# Mutating a minibinder against a Microbacteriaceae endonuclease domain protein

The target is an endonuclease domain-containing protein from Microbacteriaceae, and the sequence used here may be just one of its domains. The site is made of helices and loops, with hydrophobic and aromatic side chains set among polar and charged ones, including several arginines.

Target sequence: MRLRDHAAPDIRVHWTVRQRTDGDRFVLSPLECLRSLIGCESPEWIVAAADSALRHGLITSTEWRRSIAELPTALRDLLGRVDARSESITESLMRFRLSMLGIAARPQVEIAGVGRVDLLVAERLVIELDGWDFHREREQFENDRRRDAVLAARGYRVLRFTYRMLVRQWPLVRAALLRAVSELETA

The binder has 66 residues and meets the site with two helices.

Starting binder: GEEEREEIYEIIRELRREFRELKKETDELAKVASDENRRLYLFQFDLALIRFNQVVDELEDMADRA

Structure prediction before any mutation:
Amino acid sequence: MRLRDHAAPDIRVHWTVRQRTDGDRFVLSPLECLRSLIGCESPEWIVAAADSALRHGLITSTEWRRSIAELPTALRDLLGRVDARSESITESLMRFRLSMLGIAARPQVEIAGVGRVDLLVAERLVIELDGWDFHREREQFENDRRRDAVLAARGYRVLRFTYRMLVRQWPLVRAALLRAVSELETA
Amino acid sequence: GEEEREEIYEIIRELRREFRELKKETDELAKVASDENRRLYLFQFDLALIRFNQVVDELEDMADRA
């Protein structure tokens, strides 16, 4: 059996089994689906999934907070760190990890002459995150360089990370983040 | 060794290709779906993306040990 066969069927089964159907079918609601992750997924991934459900209007913040209210305090505090403004799994992951470092980040901030940036820290540090598809279009690359130049000219510090860097090279990413925040405090 | 590492990375590339196909299928379904079903499809794709990322991480761990 190839590793491909193991991984590929799991992805497709997960996607199709969770589709909503008629009311008398055995299908989990979005909230039930999120609840099923508790205990088997790490908090950062549960928050990323919850952000997606919130962003797509499938649950409300009130419903989410109510559904986790009876959990132990430490877990409830972590799972409560949702933000519907995060527009990707990678953004949710980074925002959550920044919160673990004690750093608040504002998702999807509009900056004049640049457009929306993925995360803004302390009004001066822009964090841009590449999505799940490592092979982005050439035009996206050129636009990113133009935006970086404009941001630099306006006094923003820009850090750009890929999903793979977050999960495979977190010590490097963490070091870059902490240093950038430290430099903002001395500027 | 090296030969096993190359096999693992070929599997990862193939999985990425298949997952891109899944995204295209999801996008096509979302185009013709009701607003409620469209939102559900997009959410379900995000869940699948989480699992895909975890599988790739496991494969890369295996490649590091090869």
């Amino acid at each position: 059996m190839r590793l491909r066969d193991h991984a590929a069927p799991d992805i497709r089964v997960h996607w199709t089994v969770r589709q909503r159907t008629d009311g008398d079918r055995f299908v989990l609601s979005p909230l039930e689906c999120l609840r099923s992750l508790i205990g088997c997924e790490s908090p950062e991934w549960i928050v990323a999934a919850a952000d997606s459900a919130l962003r797509h209007g499938l649950i409300t913040s009130t419903e989410w907070r109510r559904s986790i209210a009876e959990l132990p305090t430490a877990l409830r505090d972590l799972l409560g760190r949702v933000d519907a403004r995060s527009e990707s799994i990678t953004e949710s992951l980074m925002r959550f990890r920044l919160s673990m470092l004690g750093i608040a980040a504002r998702p999807q901030v509009e900056i004049a002459g640049v457009g929306r940036v993925d995360l803004l820290v302390a009004e001066r540090l822009v964090i841009e995150l590449d999505g799940w598809d490592f092979h982005r279009e050439r035009e996206q690359f050129e636009n990113d360089r133009r935006r970086d130049a404009v941001l630099a000219a306006r006094g923003y510090r820009v850090l750009r990370f890929t999903y793979r860097m977050l999960v495979r090279q977190w010590p490097l990413v963490r070091a870059a983040l902490l240093r950038a925040v430290s430099e903002l405090e001395t500027a | 060794g090296e030969e096993e590492r190359e096999e693992i990375y070929e599997i990862i590339r193939e999985l990425r290709r298949e997952f891109r196909e899944l995204k295209k299928e999801t996008d096509e379904l979302a185009k013709v779906a009701s607003d409620e079903n469209r939102r559900l499809y997009l959410f379900q794709f995000d869940l699948a993306l989480i699992r895909f990322n975890q599988v790739v991480d496991e494969l890369e761990d295996m490649a590091d040990r090869a």

All structures and binding effects here are computed, and only experiments could confirm them. Each trial adds mutations to the template, meaning the best design so far, and is compared with it.

1. What does E14Y+L22F do? Predicted affinity is essentially unchanged. In the binder's first helix, Glu14 only grazes the target's Arg4, and Leu22 its Arg12. Neither aromatic replacement finds a lasting contact, so the extra bulk seems to add nothing. The starting design remains the template.

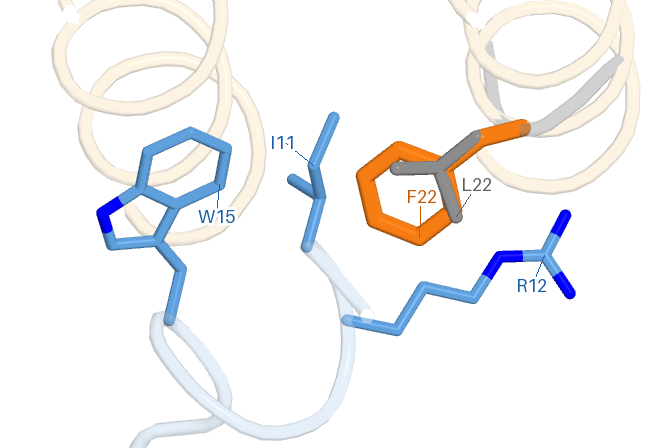
L22F is shown near the target's Ile11, Arg12 and Trp15, with the old side chain gray, the new one orange and target residues blue. In every panel, a dashed line is a polar contact in that particular model; some don't hold up in repeat predictions, and the text doesn't count them.

2. How does D46N+F52Y fare? It brings a large predicted loss and is dropped. In the second helix, Asp46 forms a salt bridge with the target's Arg55, hydrogen-bonds to Ser52 and rests against Ile89, while the binder's Phe52 just brushes the target's Ile11. The mutant cannot be placed reliably, so its contacts are unknown. Asparagine lacks the charge for a salt bridge, a plausible cause, though tyrosine's added hydroxyl could also matter.

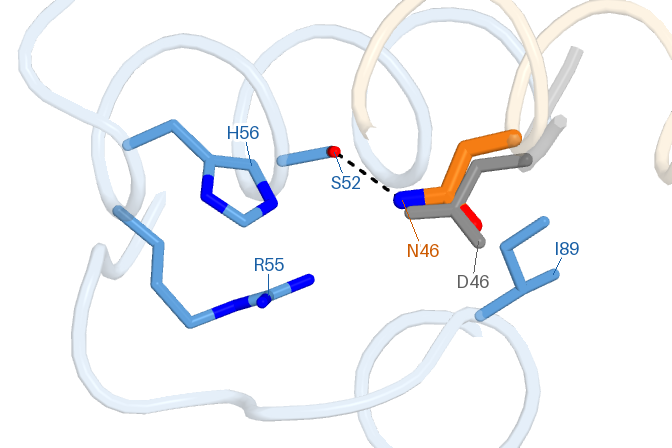
D46N is shown with the target's Ser52, Arg55, His56 and Ile89.

3. What comes of I11E+Y41L? Predicted affinity increases. The binder's Ile11, in the first helix, lies against the target's Leu3 and Arg4, and glutamate trades that packing for a salt bridge with Arg4. In the second helix, Tyr41 hardly reaches the target's Gln19, and Leu41 has no stable partner. Elsewhere, the binder's Gln44 picks up the target's Trp15, while Phe45 leaves Trp132. The charge pairing is an appealing explanation, but neither mutation is tested alone. Both enter the template.

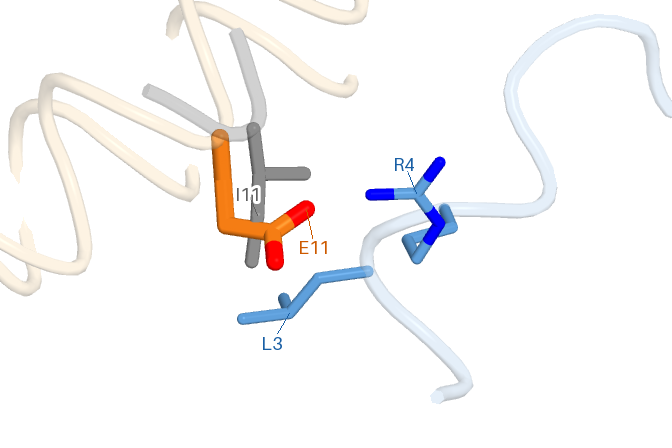
I11E is shown with the target's Leu3 and Arg4.

4. What happens with L49E+V55T? This second-helix pair is expected to enhance affinity. Position 49 moves from the target's Trp132 to Ile89, and Thr55 settles against the target's His6, where valine only skimmed Leu3. The binder's Glu18 swaps a salt bridge with Arg4 for a hydrogen bond to the Leu3 backbone, and its Gln54 gains contact with Trp45. Meanwhile, the binder's Lys23 and Asp46 lose touch with Trp132 and Ile89, respectively. The benefit may come from this wider resettling, and cannot be assigned to either mutation. Both are carried forward.

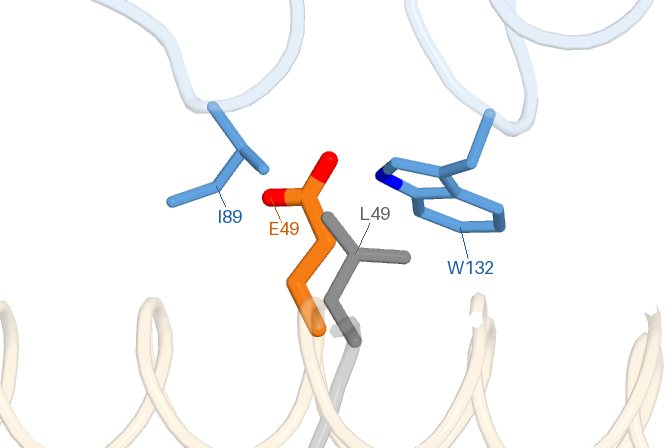
L49E is shown with the target's Ile89 and Trp132.

5. What is the effect of E7R+F19M? Predicted affinity stays about level, so the template stands. Position 7 has no persistent contact with either charge. Also in the first helix, Phe19 touches the target's Leu3 and Trp132, and methionine retains only Trp132. The binder's Arg16 gains a hydrogen bond to that tryptophan's backbone and Phe45 returns to it, perhaps offsetting the missing contact.

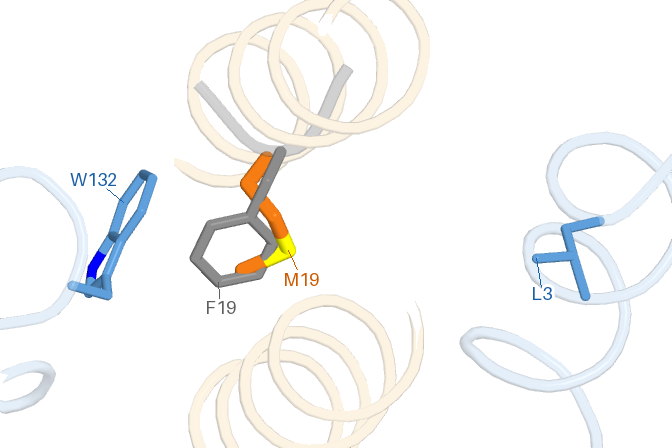
F19M is shown with the target's Leu3 and Trp132.

6. Where does R16Q+D35G leave the design? The predicted effect is neutral, and neither mutation is kept. The binder's Arg16 has only a glancing contact with the target's Trp132, which glutamine does not maintain. Position 35, in the second helix, has no regular partner before or after. Both charges appear dispensable.

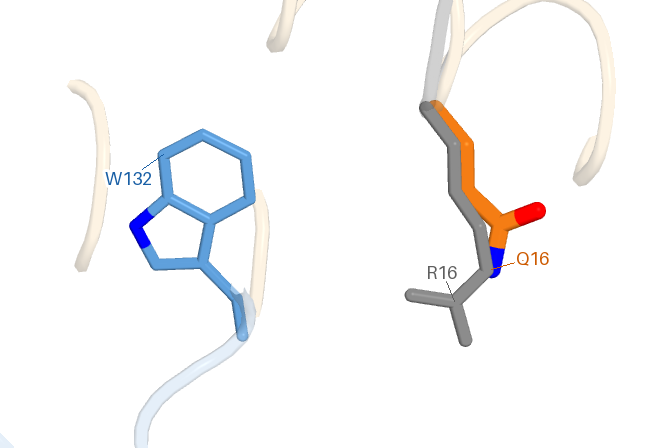
R16Q is shown with the target's Trp132.

7. How does the binder respond to D46V+F52L? Predicted affinity decreases sharply. The template's Asp46 hydrogen-bonds to the target's Ser52 and His56 and pairs with Arg55. Valine sits against Ser52 and Ile89 but can make none of those polar bonds. The binder's Phe52 now spans the target's Leu3 and Trp132, whereas leucine reaches only Trp132. The binder's Leu15, Leu47 and Ile50 also lose packing, and new contacts from Arg39 and Asn53 apparently fail to compensate. Either mutation could contribute, and both are discarded.

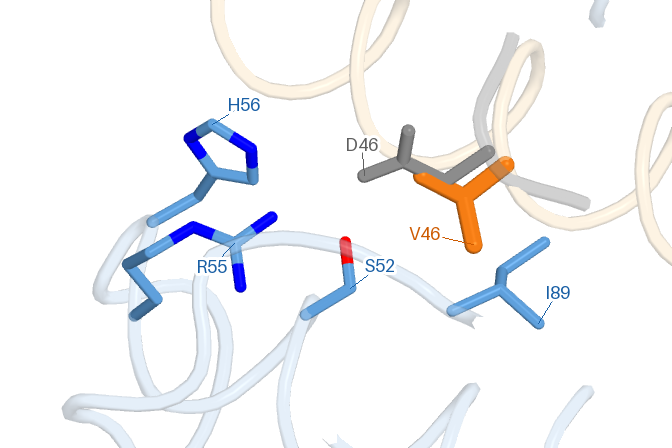
D46V is shown with the target's Ser52, Arg55, His56 and Ile89.

8. What about F19I+N37D? There is no appreciable predicted change, and the template stays. Like methionine, isoleucine at position 19 keeps the target's Trp132 and lets go of Leu3, suggesting that a ring is optional here. In the second helix, Asp37 gives up asparagine's faint contact with the target's Gln19. The binder's Glu49 also gains a hydrogen bond to Trp132, with no net benefit evident.

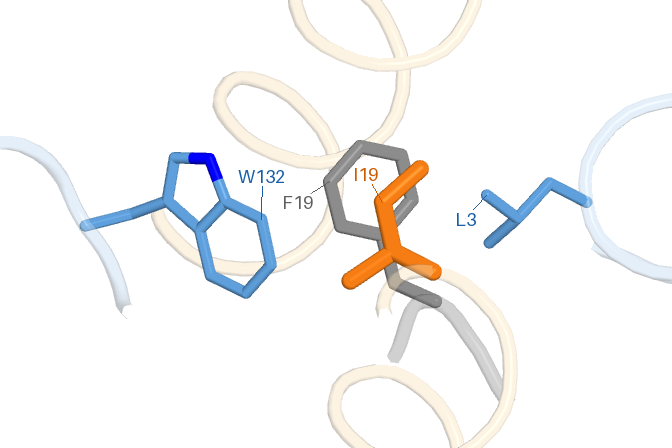
F19I is shown with the target's Leu3 and Trp132.

9. What follows from F45L+L47F? The pair is expected to hurt and is set aside. Binder position 45 makes no sustained contact with either side chain. Leu47, however, sits against the target's Trp15 and Ala49, while phenylalanine meets Cys33 and Leu37 instead, and the binder shifts. The ring may fit leucine's space poorly, although an indirect effect from position 45 remains possible.

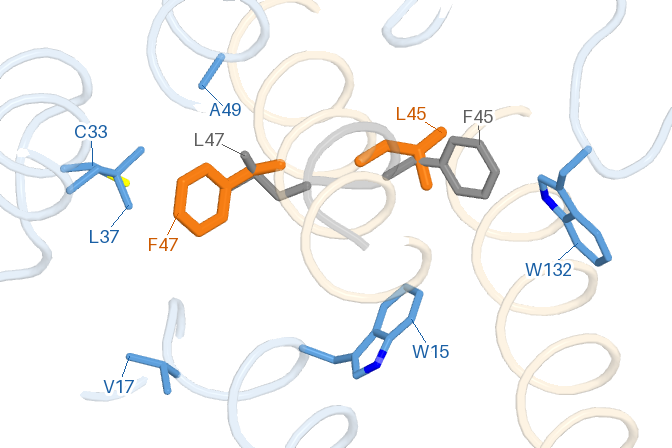
L47F and F45L are shown with the target's Trp15, Val17, Cys33, Leu37, Ala49 and Trp132.

10. How does F43M+D61Y compare with the template? The predicted effect is strongly negative, so the template is retained. The binder's Phe43 nestles among the target's Val17, Pro30, Leu34, Ser52, Ala53 and Leu58, and the slimmer methionine misses Val17 and Ser52. Near the end of the same helix, Asp61 has a salt bridge with the target's Arg168, which tyrosine replaces with no steady contact. The binder's Ile50 and Glu60 also lose some packing. Poorer pocket filling and the missing charge could both be costly.

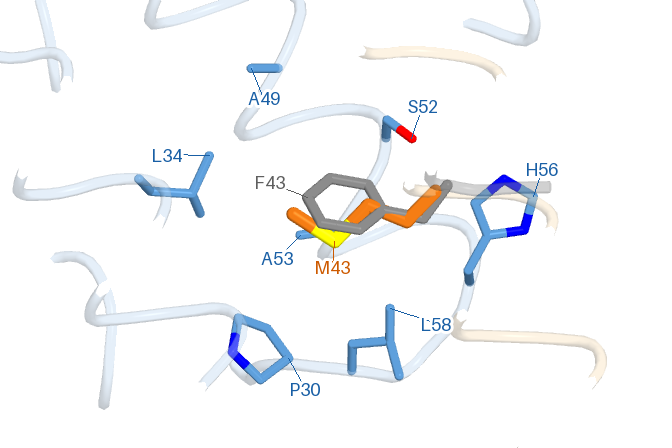
F43M is shown with the target's Pro30, Leu34, Ala49, Ser52, Ala53, His56 and Leu58.

11. What does R16V+L47V bring? It is expected to reduce affinity and is not adopted. Val16 lies against the target's Trp132, which arginine only grazed, but Val47 abandons the target's Trp15 and Ala49 for Cys33. The binder shifts, gaining contacts with Arg4 and Arg12 while its Leu15 and Glu18 lose hold of Leu3. Since position 16 tolerated glutamine, position 47 is the likelier cause. Both larger and smaller replacements there lose the same partners, hinting that leucine's shape matters.

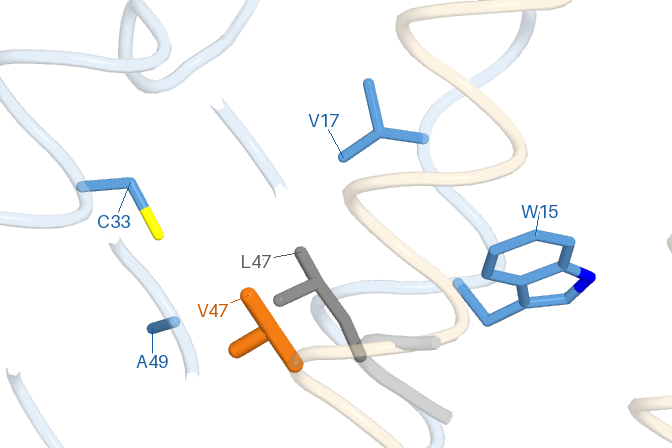
L47V is shown with the target's Trp15, Val17, Cys33 and Ala49.

12. How does F19R+R51I turn out? The result is a predicted loss, and the template stands. Arg19 forms a salt bridge with the target's Asp133 but gives up phenylalanine's packing on Leu3 and Trp132. At second-helix position 51, isoleucine keeps arginine's contact with the target's Trp15 and exchanges Ala7 for Ile11. Both tolerated replacements at position 19 held on to Trp132, so that contact may be worth more than the new salt bridge, though R51I could share responsibility.

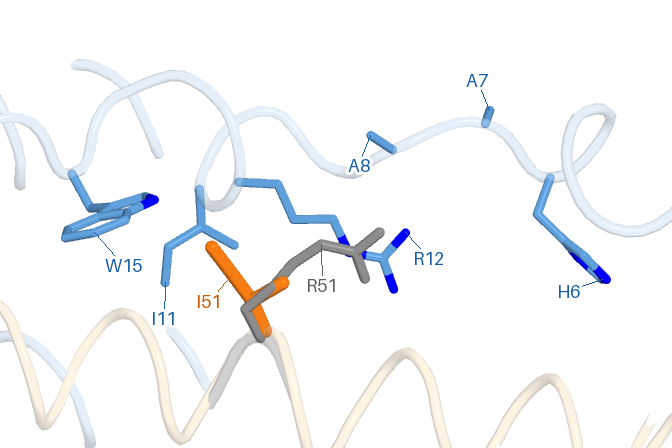
R51I is shown with the target's His6, Ala7, Ala8, Ile11, Arg12 and Trp15.

13. What is the outcome of K23Q+D46A? Predicted affinity decreases, and neither mutation is kept. First-helix position 23 has no stable contact before or after. Ala46 only skims the target's Ser52 and Ile89, without aspartate's bonds to Ser52, Arg55 and His56. The binder shifts, and its Glu18 and Leu47 lose Leu3 and Ala49, respectively. This points to the aspartate. The loss is milder than in trials 2 and 7, which also changed the binder's Phe52, so that ring may matter too.

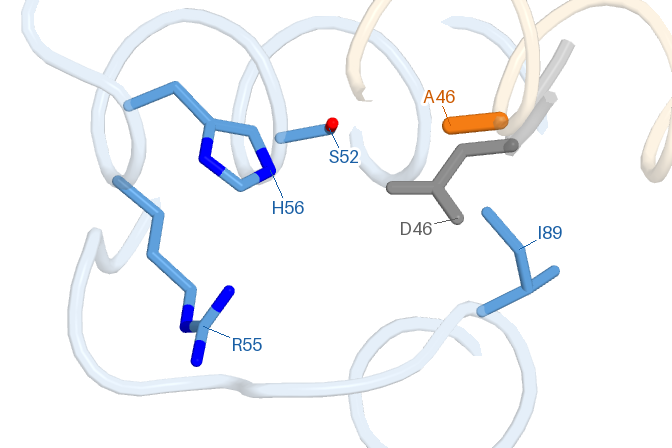
D46A is shown with the target's Ser52, Arg55, His56 and Ile89.

14. What does F43A+F45M change? It is expected to hurt badly and is left behind. Ala43 touches the target's Trp15, His56 and Leu58, but of phenylalanine's partners only Leu58 remains. Position 45 again has no lasting contact. A methyl group cannot fill a ring's space, so the vacated pocket is the likeliest explanation, in line with trial 10.

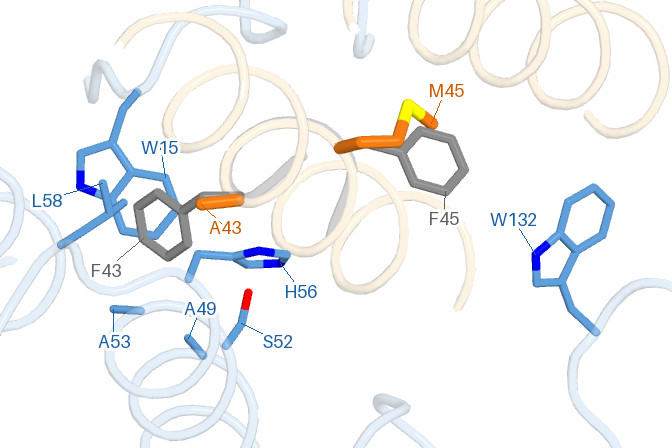
F43A and F45M are shown with the target's Trp15, Ala49, Ser52, Ala53, His56, Leu58 and Trp132.

15. How does E14W+D57V perform? The predicted effect is negative, leaving the template in place. Trp14 reaches the target's Arg4 and Ala8, where glutamate merely brushed Met1. In the second helix, Asp57 hydrogen-bonds to and rests on the target's Tyr163, while valine contacts Val167 instead. The binder shifts, and although its Gln44 gains Arg18, its Leu15 and Glu18 leave Leu3 and its Gln54 leaves Trp45. The missing hydrogen bond may be responsible, or the bulky tryptophan may displace the first helix.

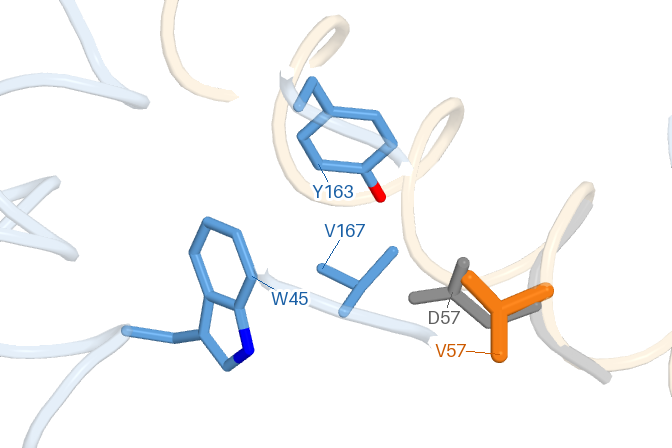
D57V is shown with the target's Trp45, Tyr163 and Val167.

16. What results from I50V+Q54T? This pair is expected to reduce affinity and is not kept. In the second helix, Ile50 touches the target's Trp15, Trp45, Ala48, Ala49 and Ile89, while valine, a carbon smaller, retains only Trp45 and Ile89. Thr54 still meets the target's Glu41 and Trp45 but lacks glutamine's hydrogen bond to Glu41. The binder shifts, gaining contacts with Cys33 and the His56 backbone but losing Asp46's bond to His56 and contacts with Leu3. Both side chains may simply be too short.

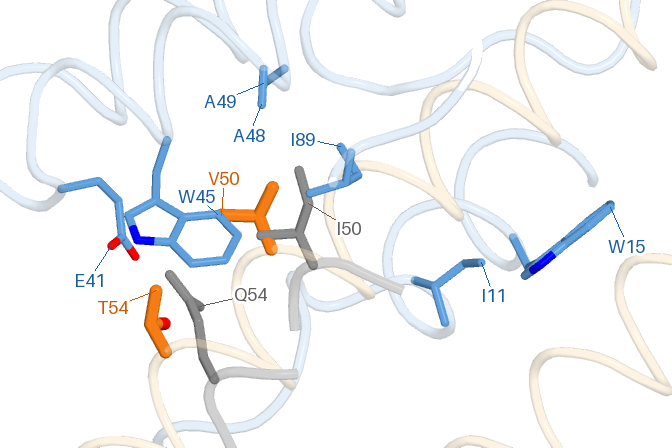
I50V and Q54T are shown with the target's Ile11, Trp15, Glu41, Trp45, Ala48, Ala49 and Ile89.

The best design overall comes from trial 4 and carries I11E+Y41L+L49E+V55T. It shows a large predicted gain over the start, with a confidently modelled interface. Glu11's salt bridge is not among its steady final contacts, so that explanation for trial 3 remains tentative.

Final binder: GEEEREEIYEEIRELRREFRELKKETDELAKVASDENRRLLLFQFDLAEIRFNQTVDELEDMADRA

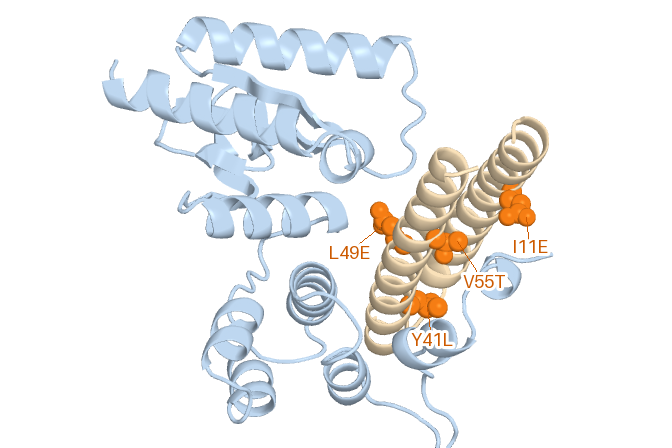
The final complex is shown with the target pale blue, the binder pale orange and side chains that differ from the start as orange spheres.

What does this target want from a binder? Although the mutations all come in pairs, the predictions favor a second helix with closely fitted hydrophobic side chains: Phe43 in the pocket around the target's Pro30, Leu34 and Leu58, Leu47 against Trp15 and Ala49, and Ile50 reaching Trp45 and Ile89. Beside them, they favor aspartate at binder position 46, facing the target's Ser52, Arg55 and His56. The binder's Gln54 and Asp57 supply hydrogen bonds to Glu41 and Tyr163, and its Glu60, Asp61 and Asp64 complement the target's Arg164 and Arg168.

Near the target's Leu3 and Trp132, the predictions favor keeping the binder's Phe52 and a hydrophobic residue at position 19. They also favor Glu11 with Leu41, and Glu49 with Thr55, while binder positions 7, 22, 35 and 37 look tolerant. They argue against shrinking positions 43 or 50, resizing position 47, removing the charge at position 46, or giving up established polar bonds for new hydrophobic contacts.